A three-helix minibinder on the aromatic face of a DUF1707 domain protein

Our target is a DUF1707 domain-containing protein from Bacteria, and the stretch we work with may be only one domain of it. The binder is a 66-residue minibinder of three helices.

The target sequence is: MSELSIDRERAIALLTRHFANDVLTEADFEARLEIAYSATSARELEAITADLPSQVPSGQITAFFSGQERKLVGAVPRDLTIRSRLGYVELDLTGATFKTGVTTIAASAFMGYVQIRLPSGVRVDSAGRALFGYFSLKGASADSGSVVRIVGRPIFGFVEAIIGEDSSDEA

The site is a face of strands and loops, rich in aromatic residues: the target's Phe64, Phe65, Tyr88, Phe110, Tyr113, Tyr134, Phe156 and Phe158. Charged residues sit among them, namely the target's Arg85, Glu69, Glu90 and Glu160. All the structures and outcomes here are computed, and nothing has been tested at the bench.

The starting binder sequence is: NDIDELAEIIKSIGPDKARKRLEKIIERFKEKRTGDEEQKKFFDAIIKFFKILFDYAVKLLEEENQ

In the starting model, binder helix 1 lies by the target's Phe64 and Arg85. Helix 2 crosses the target's Phe65, Tyr88 and Tyr113, and helix 3 covers the target's Tyr134, Phe156 and Phe158. Each round changed the best design so far, which I'll call the baseline.

Round one was Glu5Lys + Arg28Lys + Gly35Arg. For the binder in complex with the target, this was predicted to be an affinity-neutral change, so the baseline stayed. On helix 1, Glu5 had paired with the target's Arg85; Lys5, now of like charge, kept only its contact with the target's Phe64. On helix 2, Lys28 held the salt bridges to the target's Glu69 and Glu90 but no longer touched the target's Tyr113. Residue 35, in a loop, had no steady target contact either way.

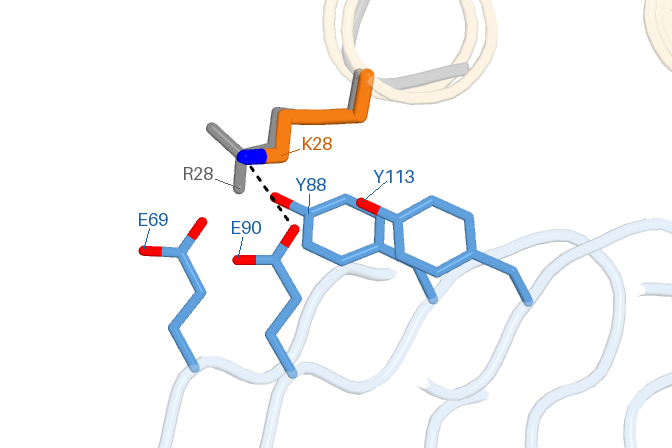
Arg28Lys on the binder, old side chain in gray and new one in orange, with the target's Glu69, Tyr88, Glu90 and Tyr113 in blue. Dashes in these pictures mark polar contacts in a single prediction; some don't hold up in repeat predictions, and the text doesn't count them.

Round two was Arg21Phe + Leu53Phe. The interaction with the target was predicted to be much weakened, and the baseline stayed. The side chain of Arg21, on helix 2, had hydrogen-bonded to the backbone of the target's Phe65. Phe21 still packed there, but a phenylalanine side chain can't make that bond, which may be part of the cost. On helix 3, residue 53 moved its contact from the target's Leu86 to its Met111.

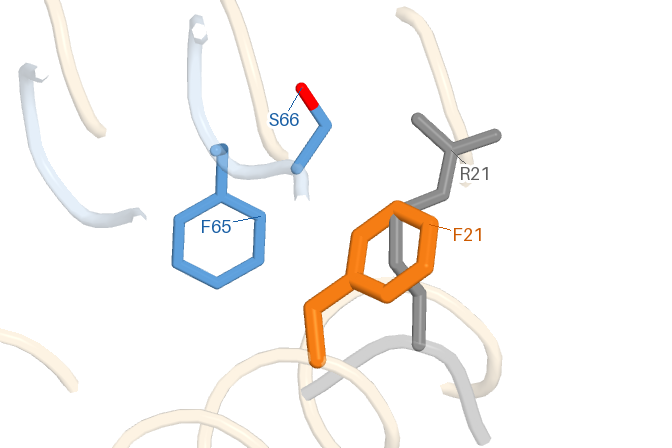
Arg21Phe on the binder, with the target's Phe65 and Ser66.

Round three was Arg28Lys + Gln39Leu + Phe42Leu. Bearing these substitutions, the binder was predicted to bind the target more strongly, and all three went into the new baseline. Lys28 kept every contact of Arg28. On helix 3, Gln39 had made a backbone hydrogen bond to the target's Tyr134; Leu39 gave that up and packed on the target's Phe158. Leu42 touched fewer target residues than Phe42 had, keeping Tyr134, Phe156 and Gly157. Perhaps nonpolar leucine suits the aromatic Phe158 better than polar glutamine, but the three changes can't be separated.

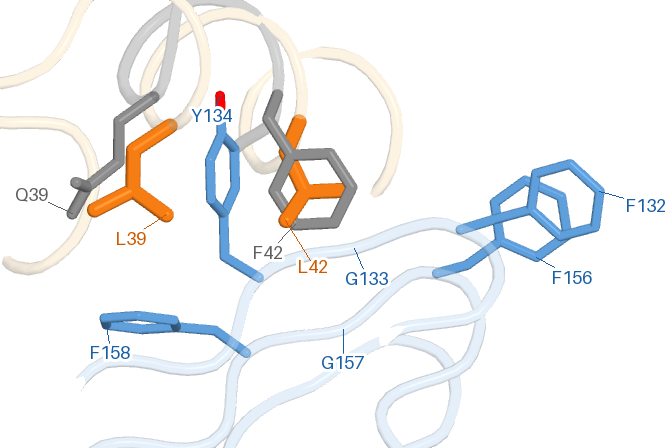
Phe42Leu and Gln39Leu on the binder, with the target's Phe132, Gly133, Tyr134, Phe156, Gly157 and Phe158.

Round four was Leu39Phe + Leu42Phe. This variant may well bind the target less tightly than the baseline, by the prediction, and it was dropped. Both rings gained contacts: Phe39 added the target's Tyr134, and Phe42 added its Phe132 and Gly133. Yet the binder's Glu38 lost the target's Tyr134 and Phe43 lost its Tyr113, so the bulkier rings may have disturbed their neighbors.

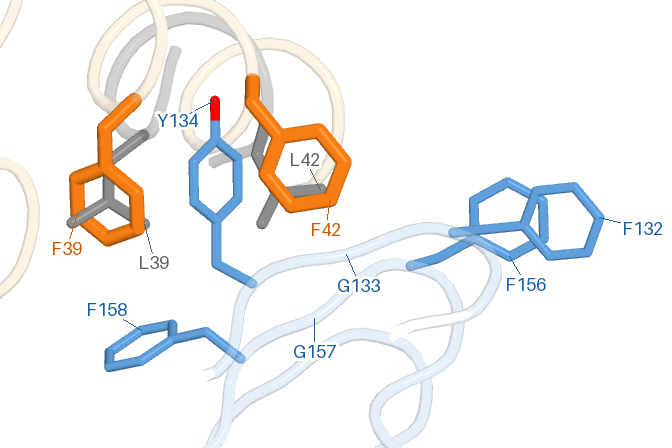
Leu42Phe and Leu39Phe on the binder, with the target's Phe132, Gly133, Tyr134, Phe156, Gly157 and Phe158.

Round five was Lys28Arg + Leu39Met. It seemed, from the prediction, that this variant binds the target far less strongly than the baseline, which stood. Arg28 made the same contacts as Lys28, including both salt bridges, and Met39 even added the target's Tyr134. The contacts simply don't explain the drop.

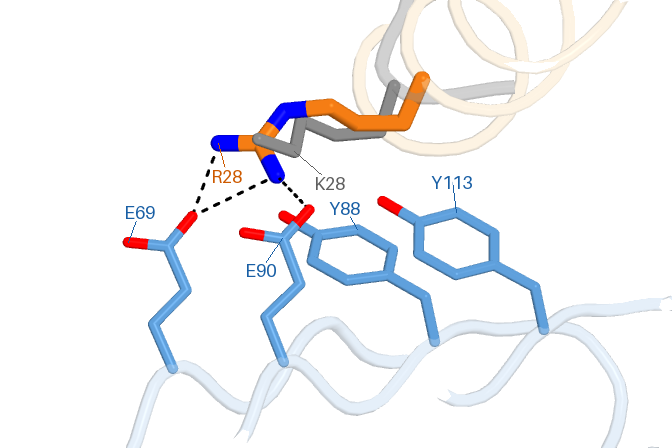
Lys28Arg on the binder, with the target's Glu69, Tyr88, Glu90 and Tyr113.

Round six was Ile9Pro + Arg21Lys + Phe54Leu. For this variant we'd expect binding to be much weaker than the baseline's, and it was not kept. Lys21 lost the hydrogen bond to the backbone of the target's Phe65 and made only marginal contact. Leu54, on helix 3, lost its hold on that same Phe65. On helix 1, Asp2 and Glu5 came away from the target's Phe64. Proline is a poor fit inside a helix, so Pro9 may have contributed.

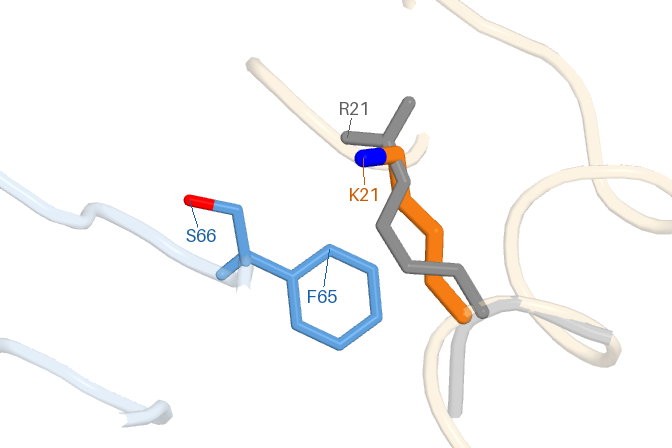
Arg21Lys on the binder, with the target's Phe65 and Ser66.

Round seven was Ala18Met + Phe49Val. For the binder in complex with the target, this was predicted to be a strongly affinity-reducing change, and the baseline stayed. Met18, on helix 2, still packed on the target's Phe65, and Val49, on helix 3, made firmer contact with its Met111 than Phe49 had. But Asp2, Glu5 and Ile9 on helix 1 all lost the target's Phe64, possibly because the larger Met18 crowded that end.

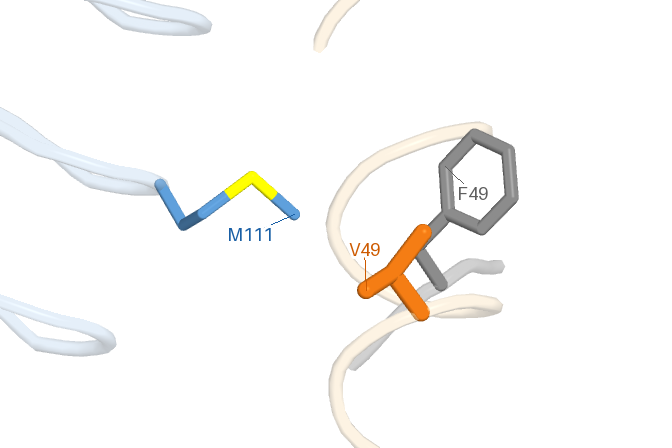
Phe49Val on the binder, with the target's Met111.

Round eight was Lys32Arg + Leu42Phe + Phe49Val. The interaction with the target was predicted to be weakened, and the baseline carried on. Arg32, on helix 2, kept its salt bridge to the target's Glu160 but lost a hydrogen bond to its Gln115. Phe42 regained the target's Gly133, while Glu38 again lost Tyr134, as it had when Phe42 appeared in round four. That hints that the ring at 42 unsettles its surroundings.

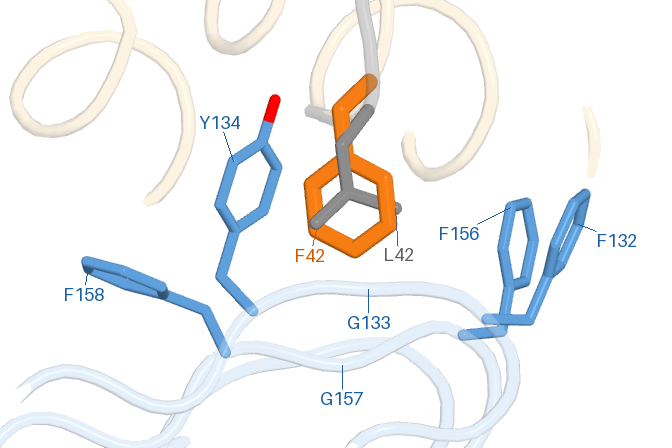
Leu42Phe on the binder, with the target's Phe132, Gly133, Tyr134, Phe156, Gly157 and Phe158.

Round nine was Arg21Phe + Ile25Thr. Bearing these substitutions, the binder was predicted to bind the target far less strongly, and the baseline stayed. In the baseline, Ile25 on helix 2 packed on the target's Phe65, Ser66, Gly87 and Tyr88. The model gave no reliable placement for the variant, so there are no new contacts to interpret.

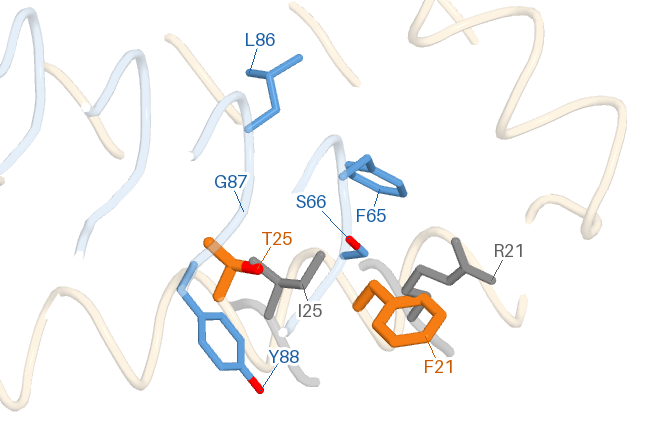
Ile25Thr and Arg21Phe on the binder, with the target's Phe65, Ser66, Leu86, Gly87 and Tyr88.

Round ten was Asp2Gln + Ile9Tyr + Ala18Ile. This variant may well bind the target much less tightly than the baseline, according to the prediction, and it was set aside. Uncharged Gln2 swapped the salt bridge with the target's Arg85 for a hydrogen bond, which is probably a weaker tie. Tyr9 and Ile18 kept their predecessors' contacts, but Arg21 lost its hold on the target's Phe65.

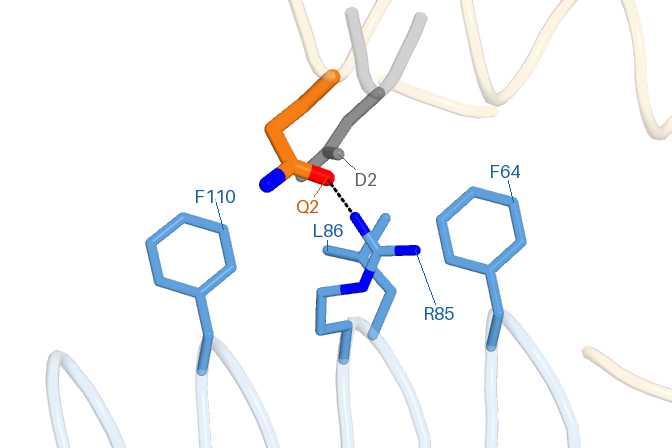
Asp2Gln on the binder, with the target's Phe64, Arg85, Leu86 and Phe110.

Round eleven was Ile25Leu + Phe29Trp + Glu38Asn. It seemed, on prediction, that this variant binds the target far less strongly than the baseline, which was retained. Leu25 matched the contacts of Ile25, and Trp29 added the target's Leu86 and a hydrogen bond to the backbone of its Gly87. Only Asn38 lost ground, giving up the target's Tyr134. That seems too little to account for so large a fall.

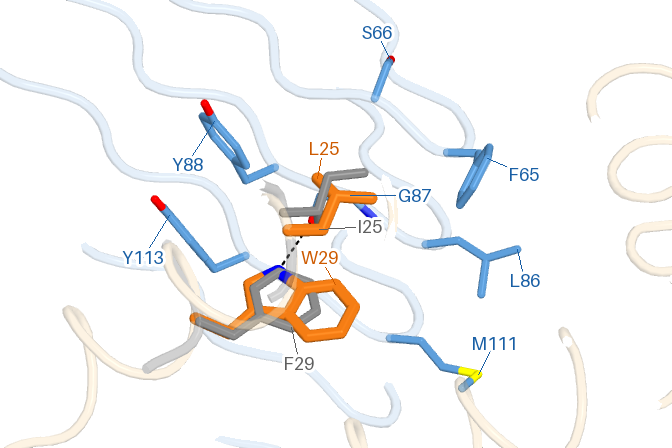
Phe29Trp and Ile25Leu on the binder, with the target's Phe65, Ser66, Leu86, Gly87, Tyr88, Met111 and Tyr113.

Round twelve was Glu5Lys + Glu8Leu + Ile46Met. For this variant we'd expect binding to be on par with the baseline's, so the baseline stayed. Here helix 1 reached a different part of the target: Lys5 formed a salt bridge with the target's Asp22, and Leu8 packed on its Phe19 and Phe29. Opposite charges fit that new pairing. On helix 3, Met46 added the target's Gly112 and Gly157.

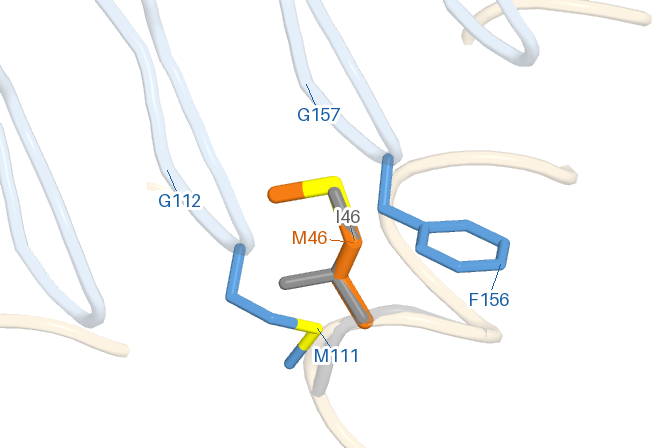
Ile46Met, with the old binder laid onto the new pose, and the target's Met111, Gly112, Phe156 and Gly157.

Round thirteen was Leu22Tyr + Lys28Asp. For the binder in complex with the target, this was predicted to be a strongly affinity-reducing change, and it was not adopted. Tyr22 still packed on the target's Phe65. Asp28 lost both salt bridges and put a negative charge near the target's Glu69 and Glu90, where repulsion is a likely penalty.

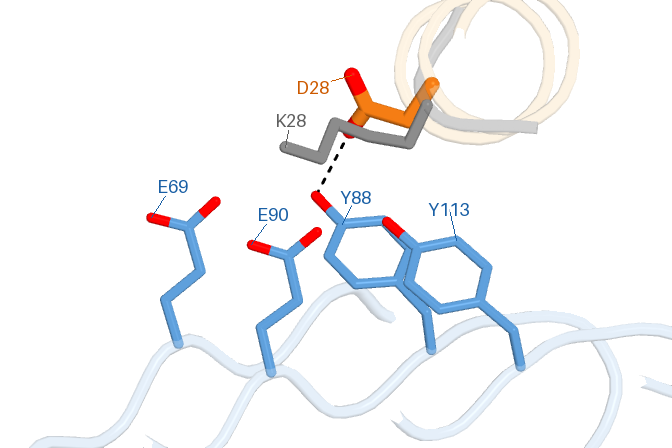
Lys28Asp on the binder, with the target's Glu69, Tyr88, Glu90 and Tyr113.

Round fourteen was Lys32Ile + Phe50Trp. The interaction with the target was predicted to be greatly weakened, and the baseline held. Uncharged Ile32 could not keep the salt bridge to the target's Glu160, a plausible loss. On helix 3, Trp50 gave up the target's Phe65 but gained a hydrogen bond to the backbone of its Met111.

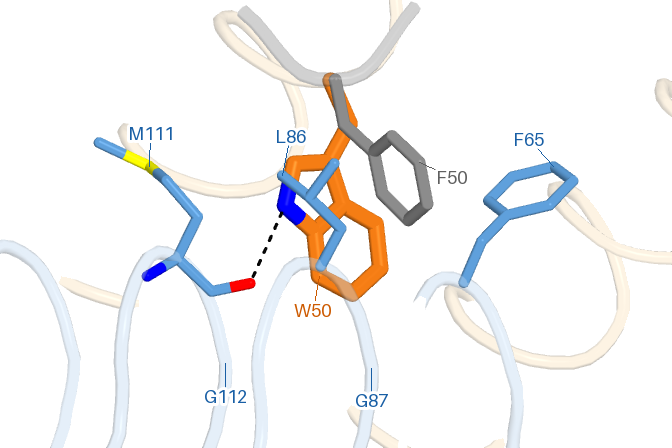
Phe50Trp on the binder, with the target's Phe65, Leu86, Gly87, Met111 and Gly112.

Round fifteen was Phe49Leu + Phe50Leu. Bearing these substitutions, the binder was predicted to bind the target more strongly, and both joined the baseline. Phe49 had made only slight contact with the target's Met111, whereas Leu49 packed on its Phe156. Leu50 kept the target's Leu86 but let go of its Phe65. Smaller nonpolar side chains may simply fit better here, though the contacts alone don't settle it.

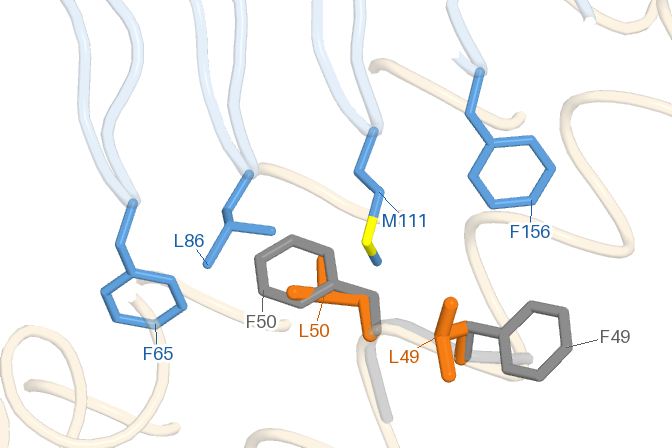
Phe50Leu and Phe49Leu on the binder, with the target's Phe65, Leu86, Met111 and Phe156.

Round sixteen was Ile9Phe + Ile46Met. This variant may well bind the target less tightly than the new baseline, by the prediction, and it was left out. Phe9 lost the target's Phe64, as did Asp2 nearby, so a looser helix 1 may be involved. Met46 again added the target's Gly112.

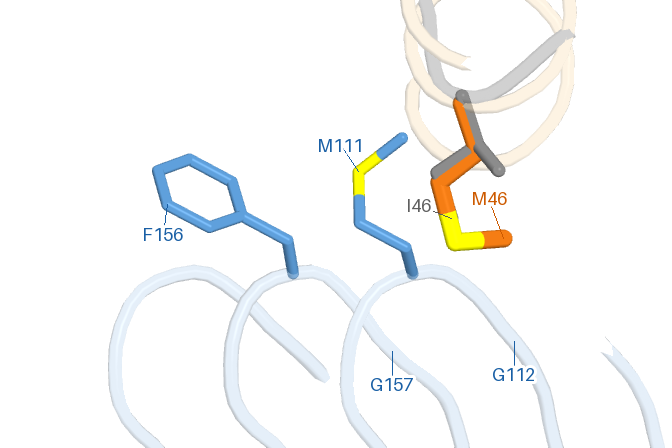
Ile46Met on the binder, with the target's Met111, Gly112, Phe156 and Gly157.

Round seventeen was Glu5Gln + Leu6Phe + Ala18Val. It seemed, again on prediction, that this variant binds the target far less strongly than the baseline. Gln5 lost the salt bridge with the target's Arg85, but Glu5Lys had lost it too in round one without a predicted penalty. Phe6 and Val18 both packed on the target's Phe65, so the contacts leave the size of the drop unexplained.

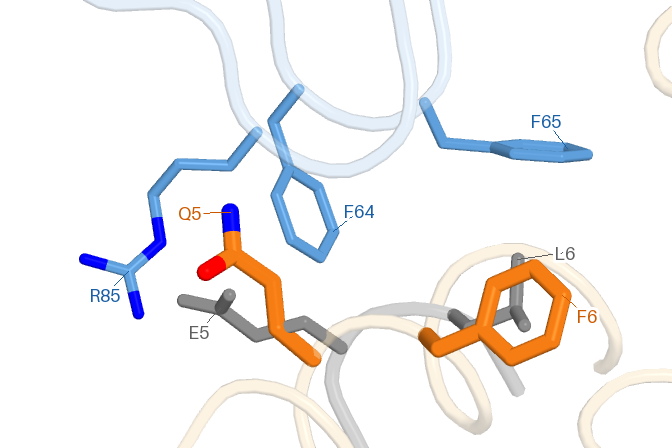
Leu6Phe and Glu5Gln on the binder, with the target's Phe64, Phe65 and Arg85.

That leaves the round-fifteen design as the best overall. It differs from the start by Arg28Lys + Gln39Leu + Phe42Leu + Phe49Leu + Phe50Leu, and its binding is predicted to be far stronger.

The final binder sequence is: NDIDELAEIIKSIGPDKARKRLEKIIEKFKEKRTGDEELKKLFDAIIKLLKILFDYAVKLLEEENQ

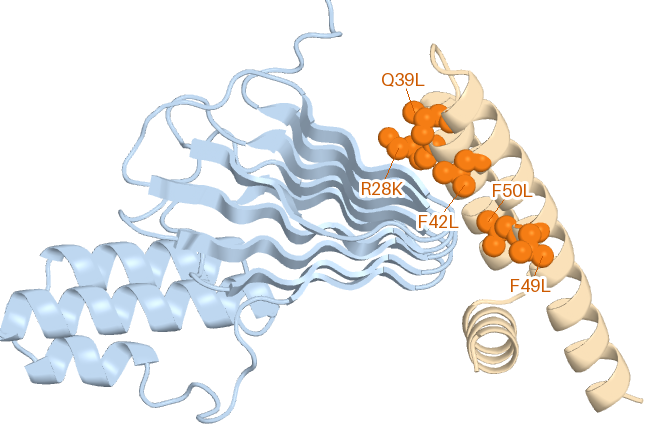
The whole final complex, target in pale blue and binder in pale orange, with the side chains that differ from the start as orange spheres.

So what does this target want from a binder? On helix 2, the predictions favor a positive charge at 28, facing the target's Glu69 and Glu90, and lysine at 32 for its Glu160. They favor arginine at 21, which bonds to the backbone of the target's Phe65; every round that replaced it fell far behind. Ile25 and Phe29 suit the nonpolar ground between the target's Phe65 and Tyr113.

On helix 3, leucines at 39, 42, 49 and 50 are favored against the target's Tyr134, Phe156, Phe158 and Leu86, although they arrived in groups and can't be credited singly. On helix 1, Asp2 faces the target's Arg85 and Ile9 packs on its Phe64 and Phe65, while position 5 tolerated lysine in two rounds.

The predictions advise against a negative charge at 28, larger residues at 18, and a return to phenylalanine at 42. Those warnings also come from combined changes, so hold them loosely. More contacts did not reliably mean a better predicted binder.